A minibinder against a putative ArsR family regulator

The starting design is a 65-residue minibinder with three helices, two of which lie against the target, a putative ArsR family transcriptional regulator from Longispora. The structures and effects on binding described here are computed predictions, presumably reasonable but not measured.

Target sequence: MAEQTTPIQDPSVLKAVTHPLRMRLYGLLNTFGPSTASTLAERVDLAVAKVSYHLHQLARFGFVTEAPELARDGRERWWRAVPGGISWNEGDFPAGSEGRAISEAVTADTIRRRFQLLDDYLKSQDAWSEEWRDAAWSTNGRIRVDRAELAEFTAELAELFRRWGARPVDETDDRQFVYLFAHAFPYVP

Starting binder sequence: MTIEHSDKTRRLFAEAFELVAKKLEDDDGDEVTEALWEETMDALSNPDDDEAQKSLREALEKLRS

A model of the two together, with the target as the first chain:
Amino acid sequence: MAEQTTPIQDPSVLKAVTHPLRMRLYGLLNTFGPSTASTLAERVDLAVAKVSYHLHQLARFGFVTEAPELARDGRERWWRAVPGGISWNEGDFPAGSEGRAISEAVTADTIRRRFQLLDDYLKSQDAWSEEWRDAAWSTNGRIRVDRAELAEFTAELAELFRRWGARPVDETDDRQFVYLFAHAFPYVP
Amino acid sequence: MTIEHSDKTRRLFAEAFELVAKKLEDDDGDEVTEALWEETMDALSNPDDDEAQKSLREALEKLRS
């Protein structure tokens, strides 16, 4: 089995990897694929040394790894994300604990960022072509399911996201990054 | 009052986390922002330390102004 991440259960690991800059760098590696520390530093507008420090912290816990096989000369420091992602189960951390507080704060911040990205698009959508605006999609819905059926639904959706996300990144003229997110949860109407 | 103190501390931590995350998204993560991150983590790890809580509140007020 190739290297792969597992859900975090140690609150000290959770604290270390949820540093916002580390999460941002990790996200860039997932968006753009393997990248040099210099390229990442340009994207976040930080010194290469600062980026390298944070990448090494992520590597200590197995979330990224160096990819020296991609170097074209001896000075390039290539990095890639380890498959499996940064994840945890909030219920593994007792209520009132340090880990629970981190989980709650990161979740709230993640939701804020998701909706900020959507709001940014809506406020600037006239900068996109009519064809792109027409293709952009918004929906909502409800389903009536039991717990096992909800698990089936979420597994299918996760597989759809994985399949489309696994497509090669290339630079064809009209491809754009499209941001996707979904939340499925029980509620009382 | 213990529940109120815990809720206040939890809200302070969540607020600080959000502000540091936003600053780090927009800026180069200067020394002030990194220091605020460290104070946030210290306050989280020491919920009964009045000095840690006070330092975080003061740092947040500076960042907001």

The binder's first helix runs along a target helix, setting F13 against target I102 and A105, and F17 against target P20, A105, V106 and D109. Binder R10, E18 and E25 form salt bridges along the same stretch. The loop that follows passes target L46 and K50, and the second helix returns across target H19, K15 and E98. Each mutant carries one or more swaps in the binder and is compared with the baseline, the best design so far.

The first mutant combines E25K and D28L. Binder E25 pairs with target R112 and R113, while D28 rests against target L46. The mutant is predicted to bind more weakly and has no reliable docking position. A lysine facing two arginines would replace attraction with repulsion, though the leucine may contribute too.

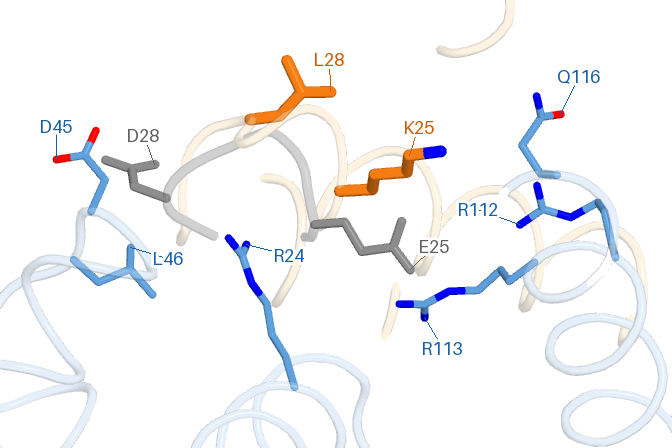
E25K and D28L near target L46, R112 and R113, with old side chains in gray, new ones in orange and target residues in blue. Here and below, any dashes link polar atoms that lie close in one sampled model; only those that persist from model to model count as bonds in the text.

R10H, A14V and E18R all lie in the first helix, where R10 forms a salt bridge with target E104, A14 grazes target A105, and E18 leans on and pairs with target R112. Predicted affinity is about unchanged, so the baseline stays. The histidine meets target A101 and hydrogen-bonds to E104, the valine makes only light contact, and the arginine finds no lasting partner. Apparently the original salt bridges are dispensable, or the new contacts compensate.

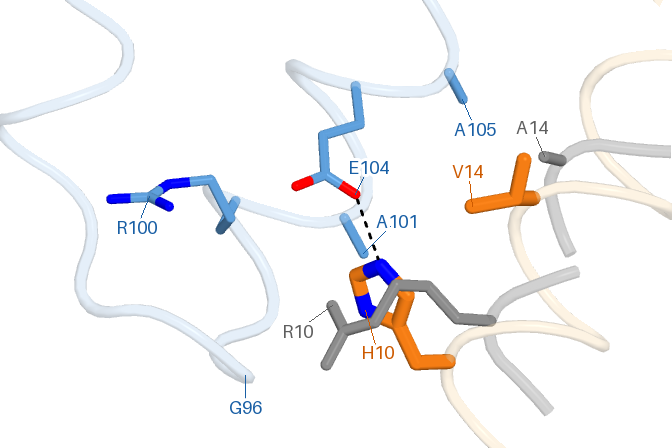
R10H and A14V beside target A101, E104 and A105.

Next come A21S, W37Y and L44I. Binder A21 sits on target P20, W37 covers target T18, H19 and P20, and L44 touches target E98 and I102. Together they are predicted to improve binding, and all three enter the baseline. Serine stays on target P20, tyrosine keeps H19 and P20, and isoleucine lies against A101 and I102. Binder M41 also reaches target I102 and D42 pairs with target K15, although E25 loses target R112. The second helix may be seating better, but no single swap can take the credit.

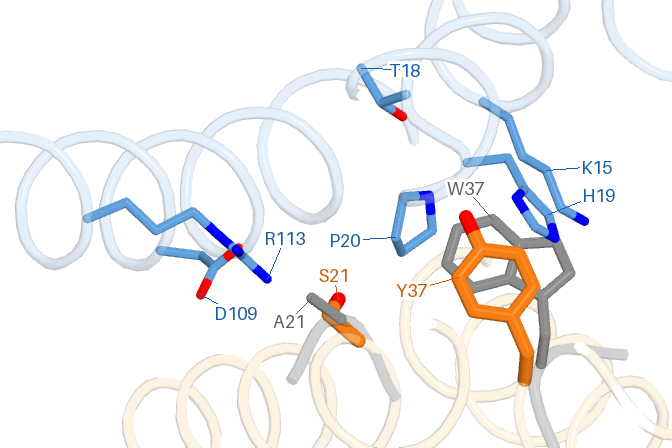
W37Y and A21S with target T18, H19, P20 and D109.

M1F, F17M and E25F involve a terminal methionine with no regular partner, the ring lying among target P20, A105, V106 and D109, and the glutamate paired with target R113. Predicted affinity decreases sharply, and the model cannot place the binder with confidence. Losing both a rigid, central ring and a salt bridge is a plausible cause.

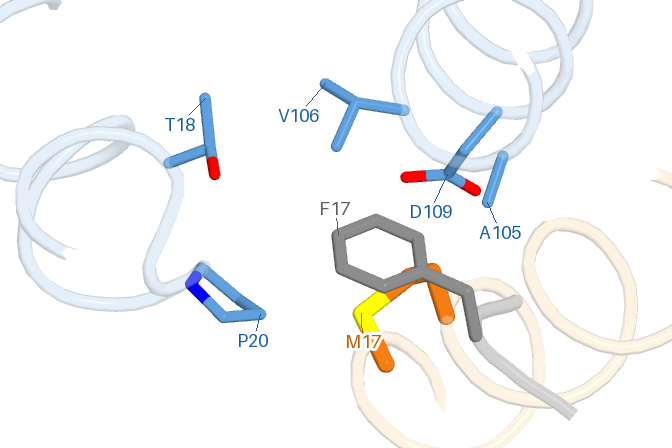
F17M, overlaid on the baseline's pose, with target P20, A105, V106 and D109.

E25D shortens the side chain that reaches target R113, and Y37H changes the ring on target H19 and P20. This pair is predicted to impair binding severely, leaving the docking uncertain. Aspartate keeps the charge but may lack the reach, while histidine offers a smaller, more polar face to the proline. Either could be responsible.

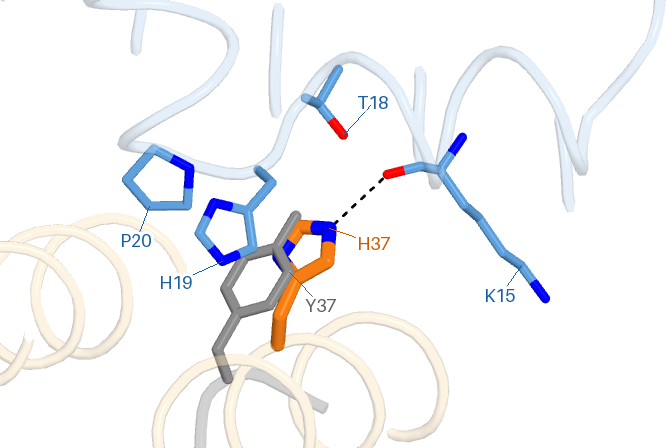
Y37H beside target T18, H19 and P20.

In the mutant with K22W, E34S and S45I, the original lysine lies near the like-charged target R112, the glutamate hydrogen-bonds to target H19, and the serine to target E98. It is predicted to bind far more weakly, with no dependable pose. Any relief of charge repulsion seems outweighed by the added bulk or the loss of the second helix's polar contacts.

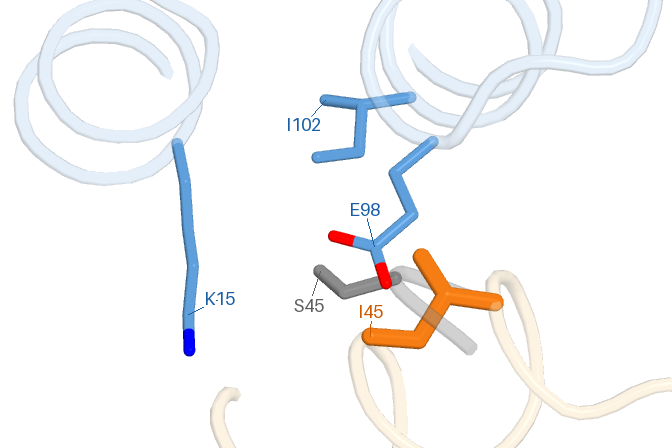
S45I with target K15, E98 and I102.

S21L, made alone, replaces the small side chain against target P20. Predicted affinity decreases greatly, and no convincing complex emerges. Since alanine and serine both fit here, the likely problem is size: leucine would wedge the helix away from the target.

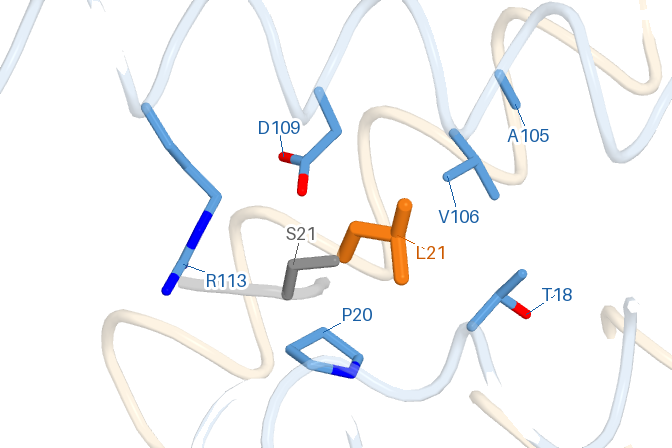
S21L among target P20, V106, D109 and R113.

F13L and Y37F alter two aromatic residues, F13, which now only brushes target A105, and Y37, on target H19 and P20. The mutant is predicted to bind more weakly. The leucine actually touches more of the target, at A101, I102 and A105, and the phenylalanine keeps the tyrosine's partners. But the binder shifts, with F17 leaving target D109 and S21 leaving target P20. Local gains may come at the expense of the central fit.

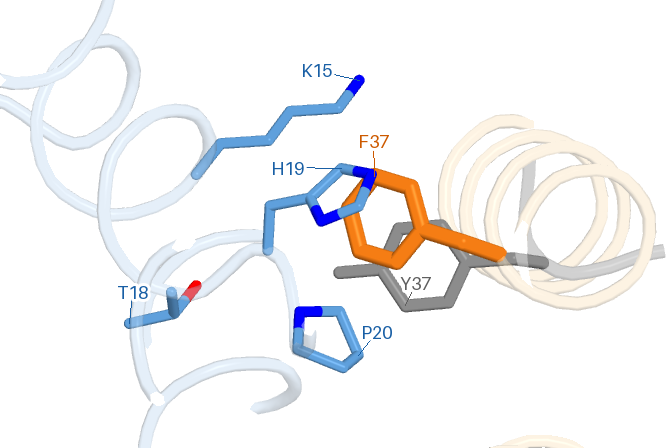
Y37F against target H19 and P20.

L24F and Y37D both change residues that rest on target P20. They are predicted to impair binding heavily, and the binder's placement becomes unreliable. Aspartate would put a charge where a ring covered the proline, and phenylalanine may crowd it from the other side.

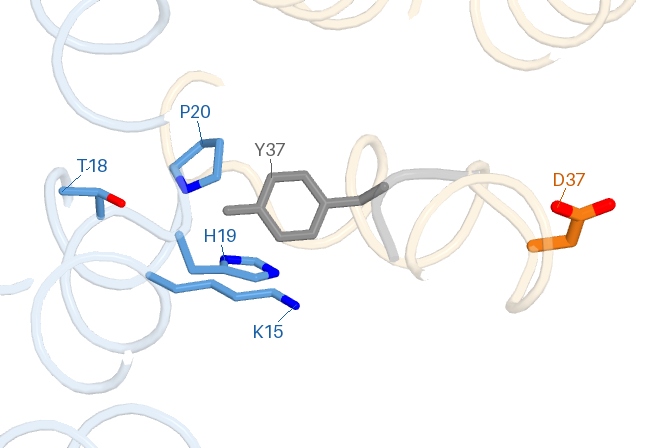
Y37D, superimposed on the baseline's pose, with target T18, H19 and P20.

D30F changes a loop residue that just skims target K50. On its own it brings a large decrease in predicted affinity, with no trustworthy pose. So light a contact hardly explains this. The aspartate may help shape the loop or complement the lysine's charge, or the ring may simply not fit.

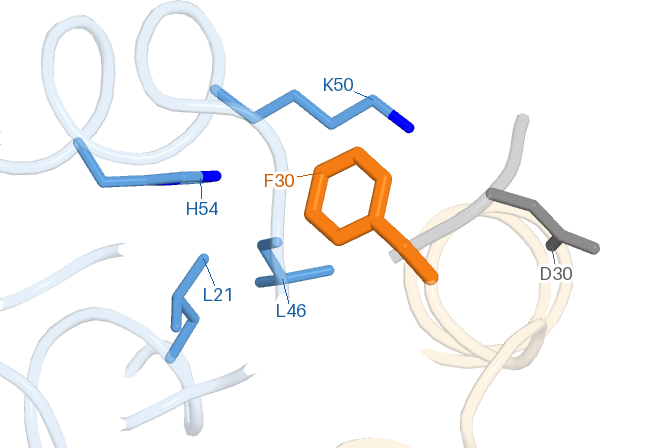
D30F near target L21, L46, K50 and H54.

E18I removes the glutamate that lies along target R112 and forms a salt bridge with it. Predicted affinity increases, and the swap is carried forward. Isoleucine contacts target A108, D109 and R112, while binder S21 gains a hydrogen bond to target D109 and E25 pairs with R112 again. Binder D42 lets go of target K15. This site seems to reward nonpolar contact with the alanine and the carbon stems of the charged residues, especially with E25 available to answer the arginine's charge.

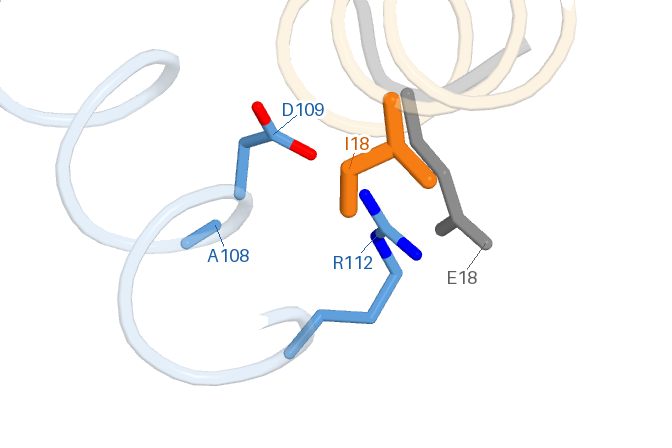
E18I beside target A108, D109 and R112.

F17D and D27R replace the ring among target P20, A105, V106 and D109 and a loop residue in faint contact with target L46. The result is predicted to bind much more weakly and has no settled position. The aspartate is the likelier culprit, since it would bury a charge in a largely nonpolar site next to another acid.

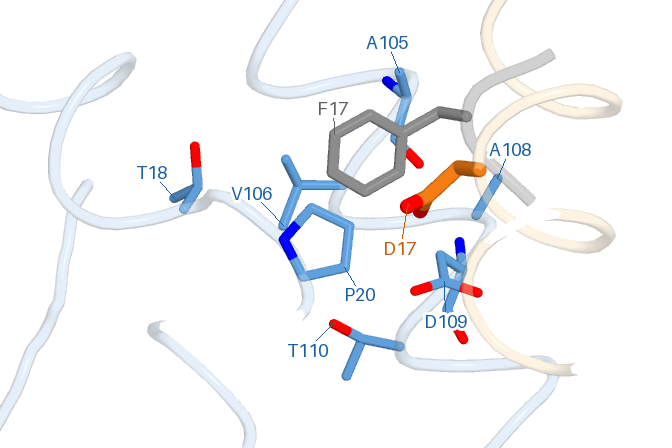
F17D, laid onto the baseline's pose, with target P20, A105, V106 and D109.

D27G and G29A both fall in the loop, where D27 lightly touches target L46 and G29 skirts target L46 and K50. The pair is predicted to improve binding and joins the baseline. Alanine now rests on target L46 and K50, while glycine passes lightly over V44, D45 and L46. Binder S21 adds a hydrogen bond to target R112, and R10 loses its salt bridge with target E104. Perhaps the glycine lets the loop settle while the new methyl group fills a gap, but the two effects cannot be separated.

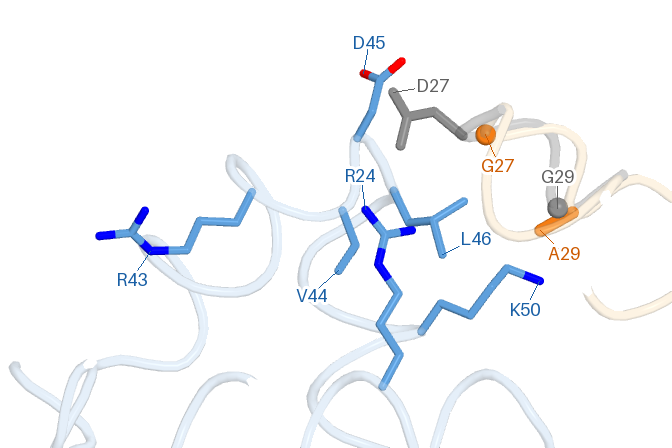
D27G and G29A alongside target V44, D45, L46 and K50.

Another mutant combines S21Y, E25K and I44V. Binder S21 touches target P20 and hydrogen-bonds to D109 and R112, E25 pairs with target R112, and I44 sits on target A101. Predicted affinity decreases steeply, and the docking is again uncertain. This agrees with the earlier signs that position 21 has little room and position 25 prefers glutamate, though the valine's share is unknown.

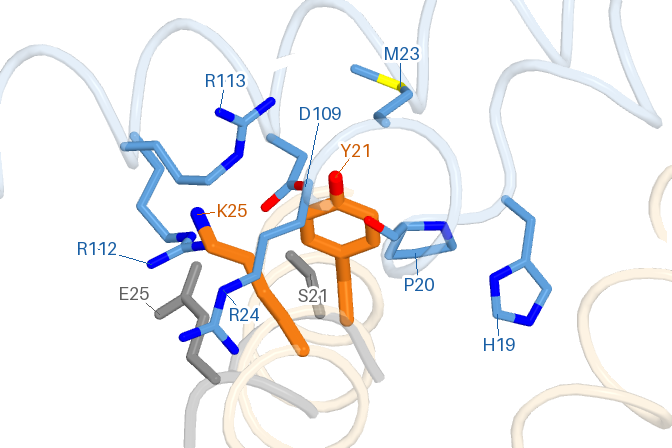
S21Y and E25K, overlaid on the baseline's pose, with target P20, D109, R112 and R113.

With T2E, K22M and M41V, the residues replaced are a threonine with no stable target contact, a lysine lying against target R112, and a methionine spanning target K15 and I102. The combination is predicted to impair binding. The glutamate stays free and the new methionine keeps target R112, but valine reaches only target K15. Binder S21 also slips off target P20, and L24 loses its backbone hydrogen bond to target R24. The shorter reach at position 41 may be the cause.

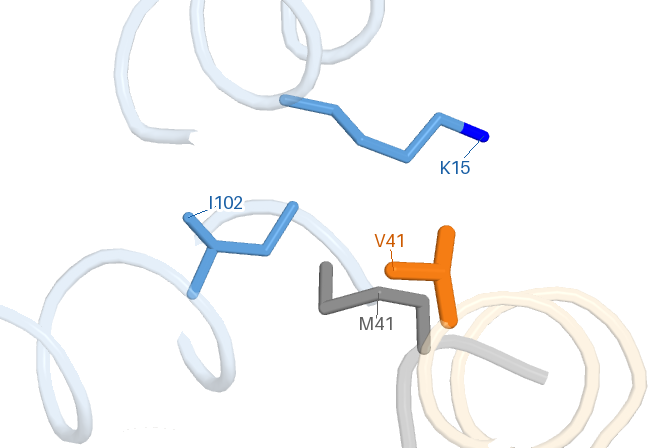
M41V with target K15 and I102.

L24V, S55T and A59V are tested together. Binder L24 touches target P20 and makes that backbone hydrogen bond to target R24, while the other two sit in the third helix, off the interface. Predicted affinity holds about level, and the swaps are not kept. Valine 24 contacts target P20, L21 and R24, and the third helix remains uninvolved. Binder A29 loses target L46 while F13 gains target I102, so the small adjustments may cancel.

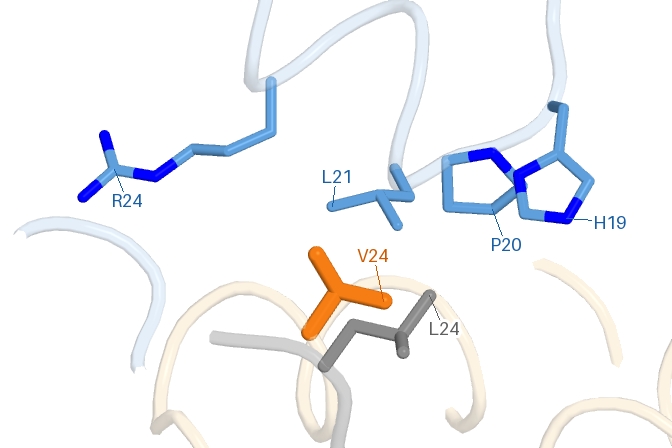
L24V among target P20, L21 and R24.

F17Y adds a hydroxyl to the ring seated among target P20, A105, V106 and D109. This mutant is predicted to bind more weakly. Tyrosine keeps those partners and even hydrogen-bonds to the backbone of target T18, while binder R10 loses contact with target E104. The contacts give no clear explanation, but the new bond may not repay the cost of stripping water from the hydroxyl.

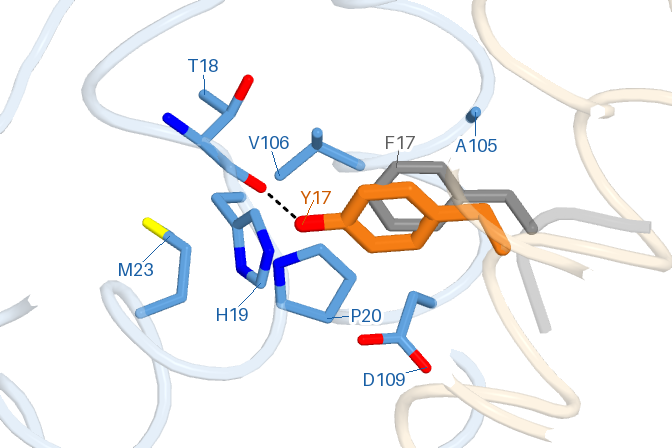
F17Y with target T18, P20, A105, V106 and D109.

The best design overall carries E18I, A21S, D27G, G29A, W37Y and L44I. It is predicted to bind far more tightly than the starting design, with a confidently modelled interface.

Final binder sequence: MTIEHSDKTRRLFAEAFILVSKKLEDGDADEVTEALYEETMDAISNPDDDEAQKSLREALEKLRS

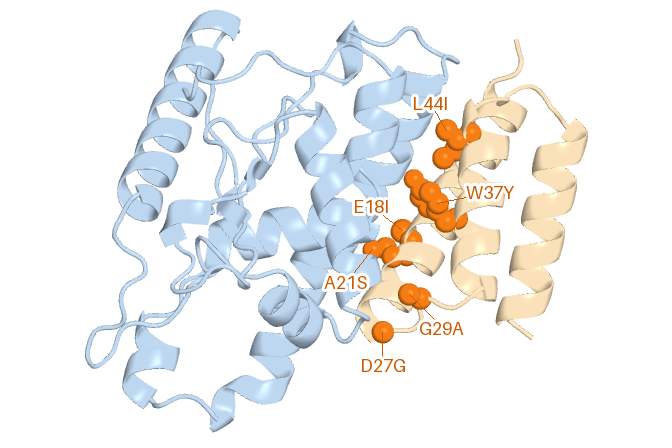
The whole final complex, with the target in pale blue, the binder in pale orange and side chains that differ from the start as orange spheres.

The predictions favor a binder that surrounds target P20 and follows the helix from A101 to R112. On the binder's first helix, that means phenylalanine at 17, isoleucine at 18, a small residue at 21, where serine can hydrogen-bond to target D109 and R112, leucine or valine at 24, and glutamate at 25 facing the target's arginines. In the loop, glycine at 27 with alanine at 29 suits the surface around target L46 and K50. On the second helix, the favored set is tyrosine at 37 over target H19 and P20, methionine at 41 reaching target I102, isoleucine at 44 on target A101, and serine at 45 near target K15 and E98.

The clearest things to avoid, each predicted to impair binding on its own, are leucine at 21, phenylalanine at 30 and tyrosine at 17. Acids at 17 or 37 and replacements for E25 also look unfavorable, though they appear only alongside other swaps. Throughout, a close fit around target P20 seems to matter more to predicted affinity than simply adding contacts.